The target, a cyclic nucleotide-binding domain-containing protein from Chloroflexota: MVEMMQQLEFTGGLPPHELDKLAAIASEVQFKSGEVIFREGDLGNRVYLIVEGQVALERHVPGRGRAVILTIGPGEICGWSALFSGQWKTSDARAVGPVRTIAIVAQNLLAACEADHDLGYLIMQRVATVIAGRLKSTRLQLLDIFASEPQLARKDA

The starting binder, a nanobody: QVQLVESGGGLVQAGGSLRLACIASGRTSIIKRMAWFRQAPGKEREFVAAINRKRGRAYYGESVKGRFTISRDNAKNTVYLQMNRLKPEDTAVYFCAAAGLLFTSMYDLDQYDFWGQGTQVTVSS

The predicted pose of the binder on its target:
Amino acid sequence: MVEMMQQLEFTGGLPPHELDKLAAIASEVQFKSGEVIFREGDLGNRVYLIVEGQVALERHVPGRGRAVILTIGPGEICGWSALFSGQWKTSDARAVGPVRTIAIVAQNLLAACEADHDLGYLIMQRVATVIAGRLKSTRLQLLDIFASEPQLARKDA
Amino acid sequence: QVQLVESGGGLVQAGGSLRLACIASGRTSIIKRMAWFRQAPGKEREFVAAINRKRGRAYYGESVKGRFTISRDNAKNTVYLQMNRLKPEDTAVYFCAAAGLLFTSMYDLDQYDFWGQGTQVTVSS
Repeated sequence: MVEMMQQLEFTGGLPPHELDKLAAIASEVQFKSGEVIFREGDLGNRVYLIVEGQVALERHVPGRGRAVILTIGPGEICGWSALFSGQWKTSDARAVGPVRTIAIVAQNLLAACEADHDLGYLIMQRVATVIAGRLKSTRLQLLDIFASEPQLARKDA
Repeated sequence: QVQLVESGGGLVQAGGSLRLACIASGRTSIIKRMAWFRQAPGKEREFVAAINRKRGRAYYGESVKGRFTISRDNAKNTVYLQMNRLKPEDTAVYFCAAAGLLFTSMYDLDQYDFWGQGTQVTVSS
């Protein structure tokens, strides 16, 4: 577990003693090609760190149907909305091919962060970076949708 | 303020090899990840390979896995793409890209803030 975490960007920069704490609450979970990891609207309680393979994040997009909004791969995280009280999964997560993950129950991760604020800072800094990237990507994808669907965008200036 | 310059493209026979280089200059300390993307005529730009600056694990698109190798020289702010067993389907303009954030999707074009001009790779049958 620790050796696996050391190879992944999300966890690999953490001090060894913090990696030990994460390893103690983590389990390896595998998904087959096409398998759904979680669905939009689920009250799922796990955060997933990708070890190997690709995961497509999918949503219904007005005027386009169901679309892949983002693909994530090794060292990247999904399901992080579980870290926020009362939050629902905001997209479907589907294994594109075979996927290996490290799964952590969000409540256990929060408890570990509460018990060790140095770990808490490092984890939340990384989560904030993920959120910032998702905000950037969502904003740009919205503009692309308007450009590719003329009836959704104003035709006159 | 980062500039990326690709080199090493050209014409090669199927089954052959090429080595691309991408040199970063300017405020290179802000770079966290470098990647190669490619765009064939009439197609969207697709992910080829990526490598993070500090942690040197390499990542590959499925169509190139086992044939291409990305590597880095941090002292020279350079990444390389060794392309072996080239196929006509590998014909494309190859772009170097750099990102200032980690933990975001390496496959997402929008996460890459800096782009090179591209270098043409043509694989003849």

The site on the target comprised a loop bearing Glu9 and Phe10, strands and a turn from Leu70 to Glu76, and a helix running on from Arg126. The binder's CDR3 spanned these elements, while CDR1 and CDR2 approached the target's Glu76 and Glu9. Residues are numbered sequentially along each chain, not by an antibody scheme. All structures and outcomes here were computed, and none was measured in an assay. The starting binder served as the first baseline.

## Mutant 1: serine at 110

The first mutant had serine in place of Asp110, a CDR3 residue that rested against the target's Leu140 and hydrogen-bonded through its backbone to Lys136. The mutation was predicted to be harmless, and the baseline stood. Serine kept both interactions, suggesting that neither needed the carboxylate.

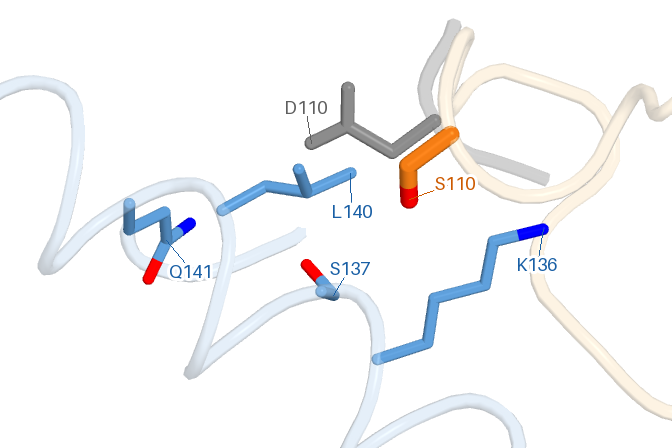
Serine (orange) in place of Asp110 (gray), with target residues Lys136, Ser137, Leu140 and Gln141 in blue. Dashes in these pictures mark polar contacts in a single prediction; some don't hold up in repeat predictions, and the text doesn't count them.

## Mutant 2: leucine at 52

In CDR2, leucine was put in place of Asn52, which touched and hydrogen-bonded to the target's Glu9. The modelled interface deteriorated. Leucine still touched Glu9 but had no hydrogen to donate. Losing that polar partner probably outweighed the new bonds from the binder's Arg55 to Glu9 and from its Ser105 backbone to Glu76.

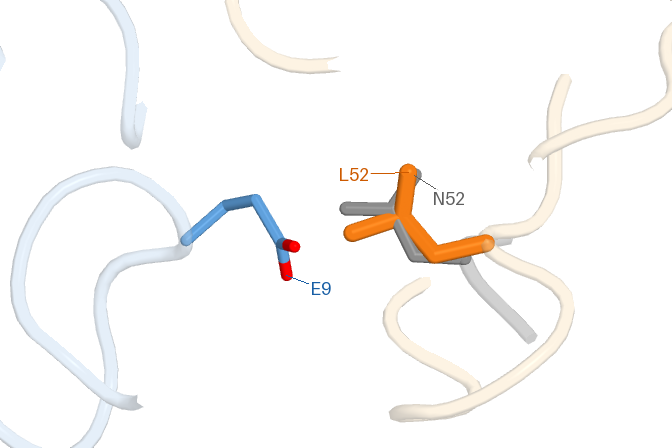
Leucine in place of Asn52, beside the target's Glu9.

## Mutant 3: arginine at 103

Arginine was tried in place of Phe103, whose CDR3 ring lay among the target's Glu9, Phe10, Arg126 and Thr129. The result was a large predicted loss. The complex could not be modelled reliably, so new contacts were unknown. Trading a ring for a flexible, positive side chain near Arg126 may have spoiled the packing and added repulsion.

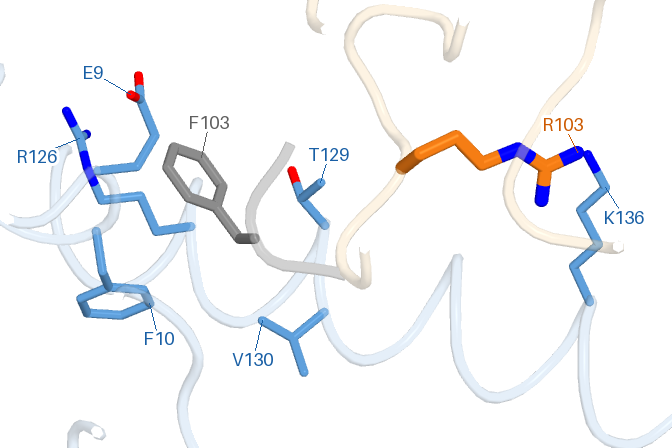
Arginine in place of Phe103, laid onto the baseline's pose near the target's Glu9, Phe10, Arg126 and Thr129.

## Mutant 4: tryptophan at 108

This mutant carried tryptophan in place of Asp108, which lay against the target's Leu70 and hydrogen-bonded to Ser137 from CDR3. The mutation was expected to hurt badly. No trustworthy arrangement of the chains emerged. The indole may have been too bulky for the space between strand and helix, and it lacked aspartate's accepting oxygens.

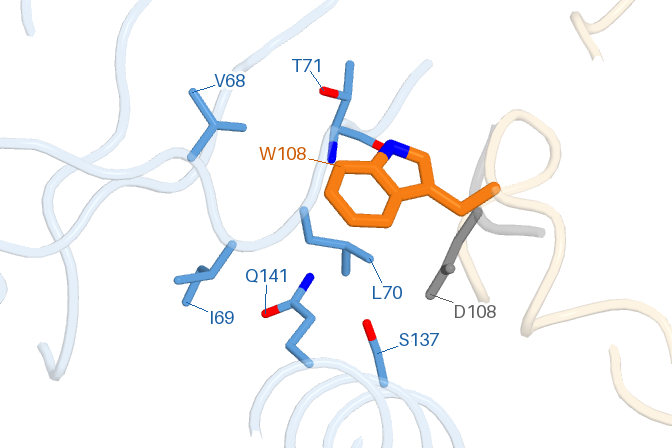
Tryptophan in place of Asp108, near the target's Leu70, Thr71, Ser137 and Gln141.

## Mutant 5: glutamate at 110

Glutamate in place of Asp110 lengthened the residue that met the target's Lys136 and Leu140. The modelled interface held steady. Glutamate exchanged those contacts for one with Ser137, while the binder's Arg57 paired with the target's Glu52 and its Thr104 reached Gly133. Either the old contacts mattered little or the new ones compensated.

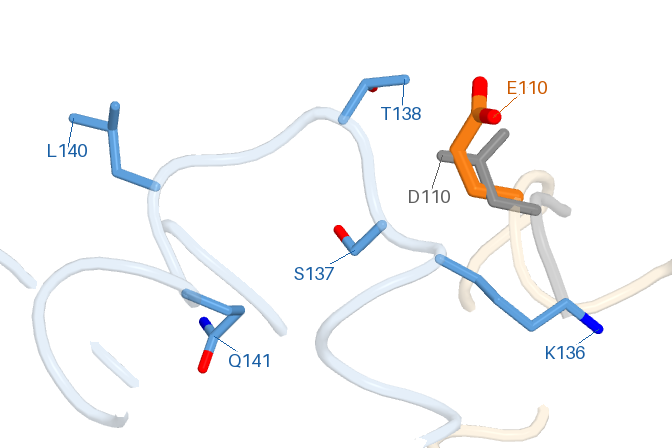
Glutamate in place of Asp110, with the target's Lys136, Ser137 and Leu140.

## Mutant 6: glutamine at 103

Glutamine in place of Phe103 removed the ring nestled against the target's Glu9, Phe10, Arg126 and Thr129. This was predicted to be harmful. Glutamine retained the other neighbours but left Glu9, on which the binder's Asn52 and Arg55 also stopped packing. A flexible amide probably filled this recess less well than a flat ring.

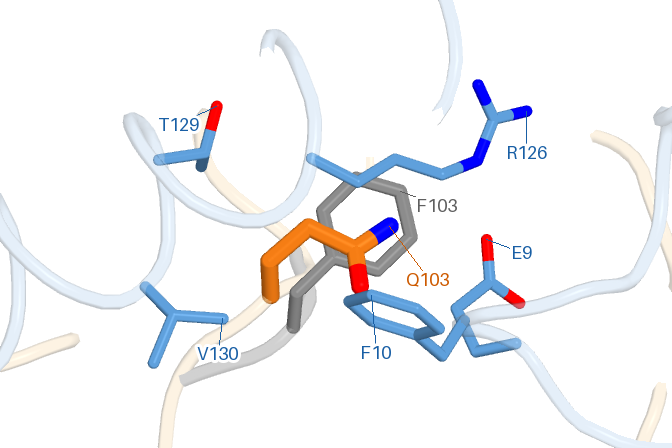
Glutamine in place of Phe103, among the target's Glu9, Phe10, Arg126 and Thr129.

## Mutant 7: threonine at 110

Next came threonine in place of Asp110, the neighbour of the target's Lys136 and Leu140. Neither gain nor loss was predicted. Threonine preserved the backbone bond and the Leu140 contact and also touched Ser137, apparently too small an addition to matter.

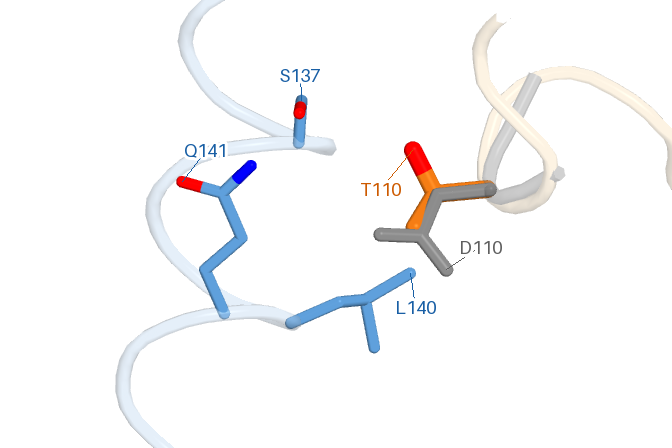
Threonine in place of Asp110, beside the target's Ser137, Leu140 and Gln141.

## Mutant 8: tyrosine at 33

In CDR1, tyrosine was put in place of Arg33, which formed a salt bridge with the target's Glu76. The modelled interface deteriorated sharply, and the binder's placement became uncertain. A neutral ring could not reproduce the ion pair, so positive charge was probably important near the acidic Glu76 and Glu9.

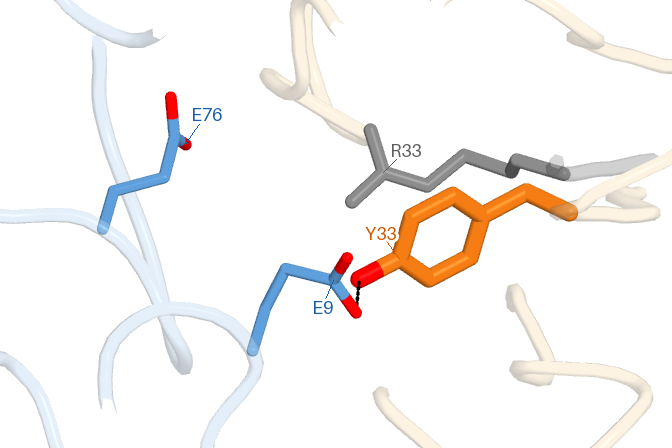
Tyrosine in place of Arg33, with the target's Glu9 and Glu76.

## Mutant 9: tyrosine at 110

Tyrosine in place of Asp110 brought a ring to the position that contacted the target's Lys136 and Leu140. The mutation was predicted to be helpful, and this mutant became the baseline. Tyrosine gave up the backbone bond to Lys136 but lay along Ser137, Leu140, Gln141 and Asp144, hydrogen-bonding to the last. It probably succeeded by covering helix surface that serine, threonine and the acidic residues had left unused.

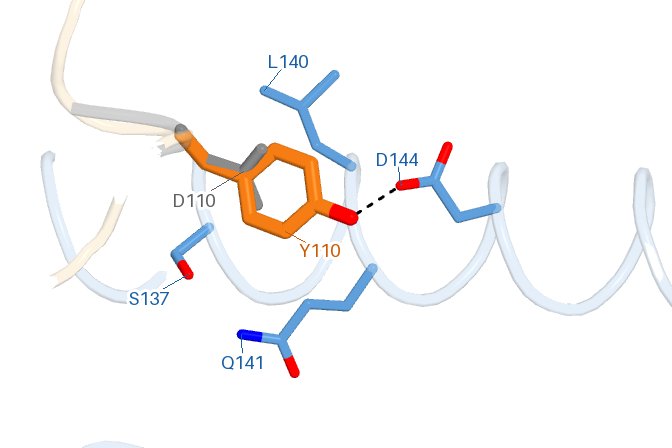
Tyrosine in place of Asp110, with the target's Ser137, Leu140, Gln141 and Asp144.

## Mutant 10: histidine at 103

On the Tyr110 background, histidine was tried in place of Phe103, still bordered by the target's Glu9, Phe10, Arg126 and Thr129. The change was predicted to be harmless but was not retained. Histidine kept these contacts except Thr129, and the binder's Arg55 gained a salt bridge to Glu9. Set beside arginine and glutamine, this suggested that a flat ring mattered more than strong hydrophobicity.

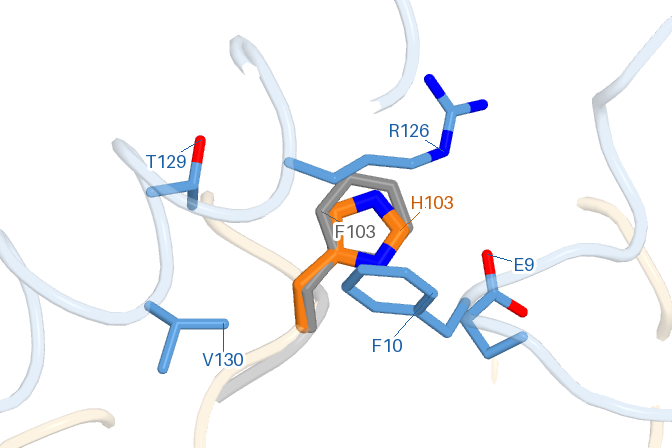
Histidine in place of Phe103, among the target's Glu9, Phe10, Arg126 and Thr129.

## Mutant 11: arginine at 106

This mutant had arginine in place of Met106, a CDR3 residue whose backbone hydrogen-bonded to the target's Glu76. The modelled interface improved, and Arg106 joined Tyr110 in the baseline. Arginine kept the backbone bond, formed salt bridges with Glu9 and Glu76, and hydrogen-bonded to the backbone of Pro74. The binder's Arg33 also engaged Glu9. A long cation apparently suited an acidic patch that methionine could not complement.

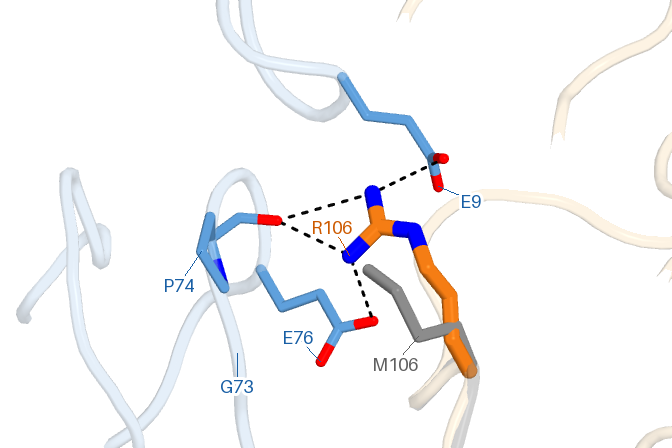
Arginine in place of Met106, with the target's Glu9, Pro74 and Glu76.

## Mutant 12: leucine at 57

Leucine was put in place of Arg57, which only grazed the target's Gln7, Leu8, Val51 and Pro74 from CDR2. A predicted gain followed, and Leu57 was carried forward with Arg106 and Tyr110. Leucine settled against Gln7 and Glu9, the binder's Tyr59 bonded to the Glu9 backbone, and its Arg55 reached Gly13. The compact side chain probably let CDR2 sit more snugly, offsetting lost contacts from the binder's Phe103 backbone to Glu9 and from its Tyr107 to Gly73.

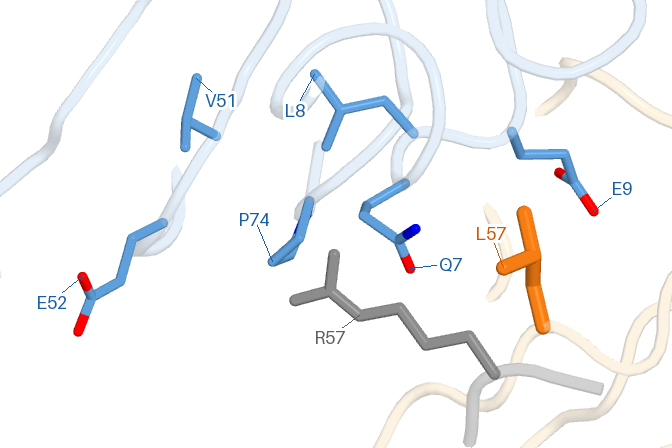
Leucine in place of Arg57, near the target's Gln7, Leu8, Glu9 and Pro74.

## Mutant 13: asparagine at 104

Asparagine in place of Thr104 altered a CDR3 residue in marginal contact with the target's Glu76, Thr129, Val130 and Gly133. The predicted effect was neutral, leaving the baseline unchanged. Asparagine hydrogen-bonded to the Thr129 backbone and touched Val130 and Gly133. The new bond may only have repaid the cost of stripping water from the amide.

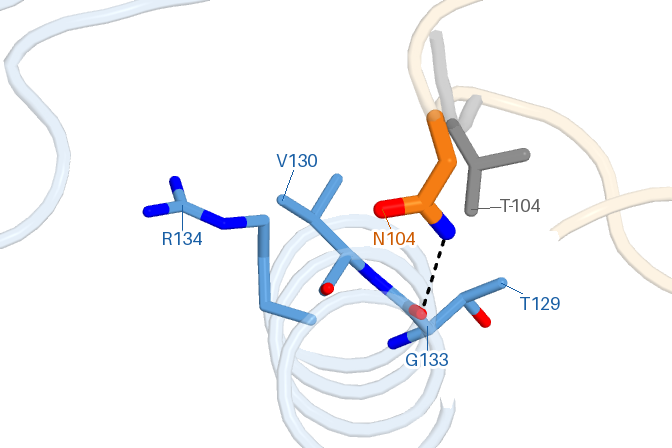
Asparagine in place of Thr104, beside the target's Thr129, Val130 and Gly133.

## Mutant 14: arginine at 102

Arginine was tried in place of Leu102, which in this baseline merely brushed the target's Glu9 and Thr129. The mutation was expected neither to help nor to hurt. It set a positive charge near the target's Arg126, and the binder's Asn52 lost its bond to Glu9. These changes did not explain the tolerance, though water may have screened the charges.

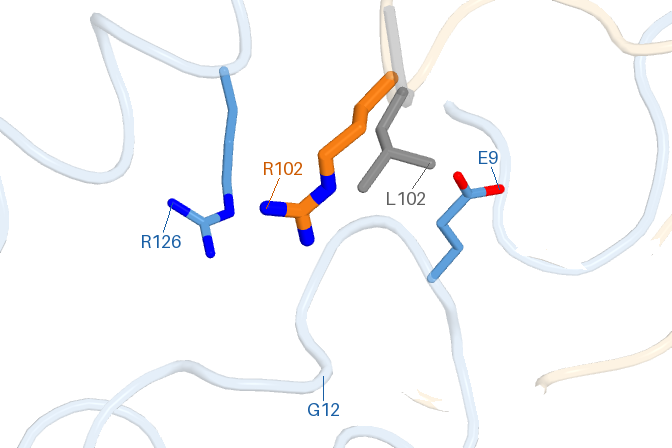
Arginine in place of Leu102, with the target's Glu9, Gly12 and Arg126.

## Mutant 15: tyrosine at 108

Tyrosine in place of Asp108 changed the residue that touched the target's Leu70 and hydrogen-bonded to Ser137. The predicted loss was large. Tyrosine still met Leu70 and bonded to Gln141 instead, while the binder's Gln111 took over Ser137 and its Tyr107 added contacts. The contacts alone did not account for the damage, but the similar result with tryptophan suggested a need for small size, negative charge or both.

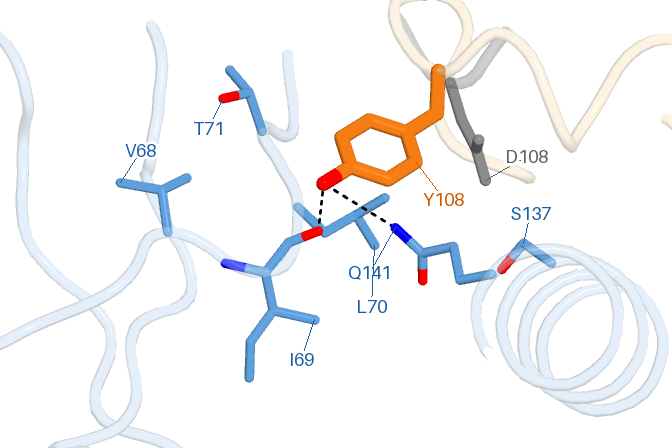
Tyrosine in place of Asp108, near the target's Leu70, Ser137 and Gln141.

## Mutant 16: histidine at 106

Histidine was put in place of Arg106, which linked the target's Glu9, Glu76 and Pro74 backbone. The modelled interface deteriorated. Histidine hydrogen-bonded to Glu76 but lost the salt bridges and the Pro74 bond, and the binder's Asn52 and Leu57 lost contacts with Glu9. Shorter and mostly uncharged, it probably could not span the acidic patch.

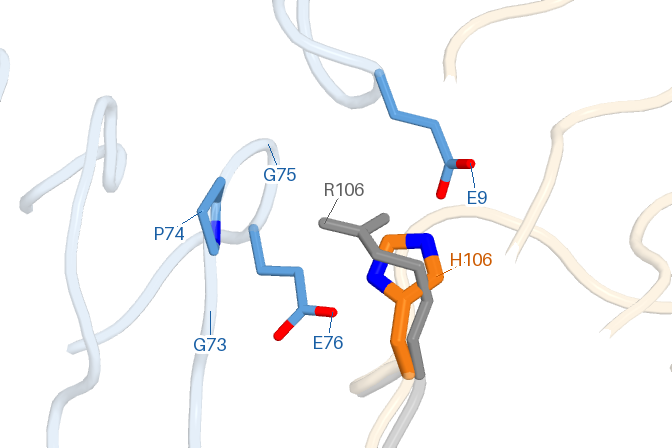
Histidine in place of Arg106, with the target's Glu9, Pro74 and Glu76.

## Mutant 17: tyrosine at 101

This mutant had tyrosine in place of Leu101, which rested on the target's Thr129 from CDR3. It was predicted to be harmless, and the baseline stood. Tyrosine kept that contact and hydrogen-bonded to Lys136. The binder's Phe103 backbone gained a bond to Glu9 as its Asn52 lost one, so the changes may have roughly cancelled.

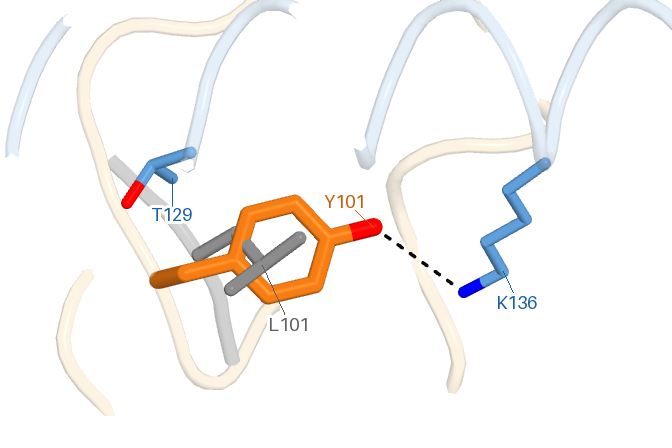
Tyrosine in place of Leu101, beside the target's Thr129 and Lys136.

## The resulting design

The best design was mutant 12, combining Leu57, Arg106 and Tyr110: QVQLVESGGGLVQAGGSLRLACIASGRTSIIKRMAWFRQAPGKEREFVAAINRKRGLAYYGESVKGRFTISRDNAKNTVYLQMNRLKPEDTAVYFCAAAGLLFTSRYDLYQYDFWGQGTQVTVSS

Its interface was modelled with confidence and represented a large predicted gain over the start.

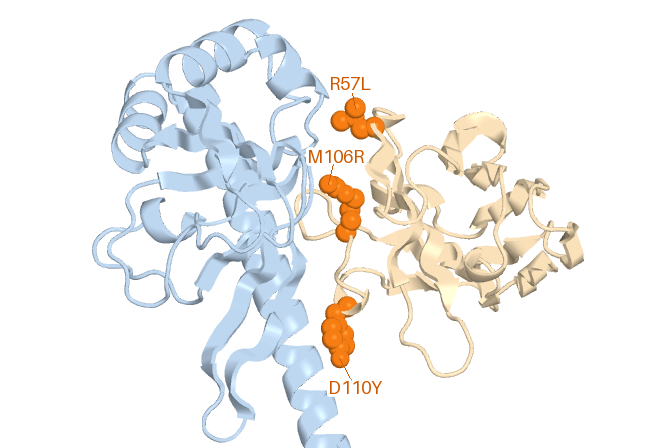
The final complex, with the target in pale blue, the binder in pale orange and the mutated side chains as orange spheres.

Around the target's Glu9 and Glu76, the predictions favored long, positive side chains at binder positions 33 and 106. Nearby, they favored compact leucine at 57 and asparagine over leucine at 52, although several harmless mutants lost that asparagine's hydrogen bond.

Against the target's Phe10 and Arg126, they favored a flat ring at binder position 103, either phenylalanine or histidine. Between its Leu70 and Ser137 they favored aspartate at 108, and along the helix from Ser137 to Asp144, tyrosine at 110. Binder positions 101, 102 and 104 tolerated the mutations tried, without benefit.

The changes to avoid, by these predictions, were large aromatics at 108, arginine or glutamine at 103, and loss of either arginine facing the acidic patch. Added contacts were no guarantee: the same tyrosine that was expected to help at 110 was expected to hurt badly at 108.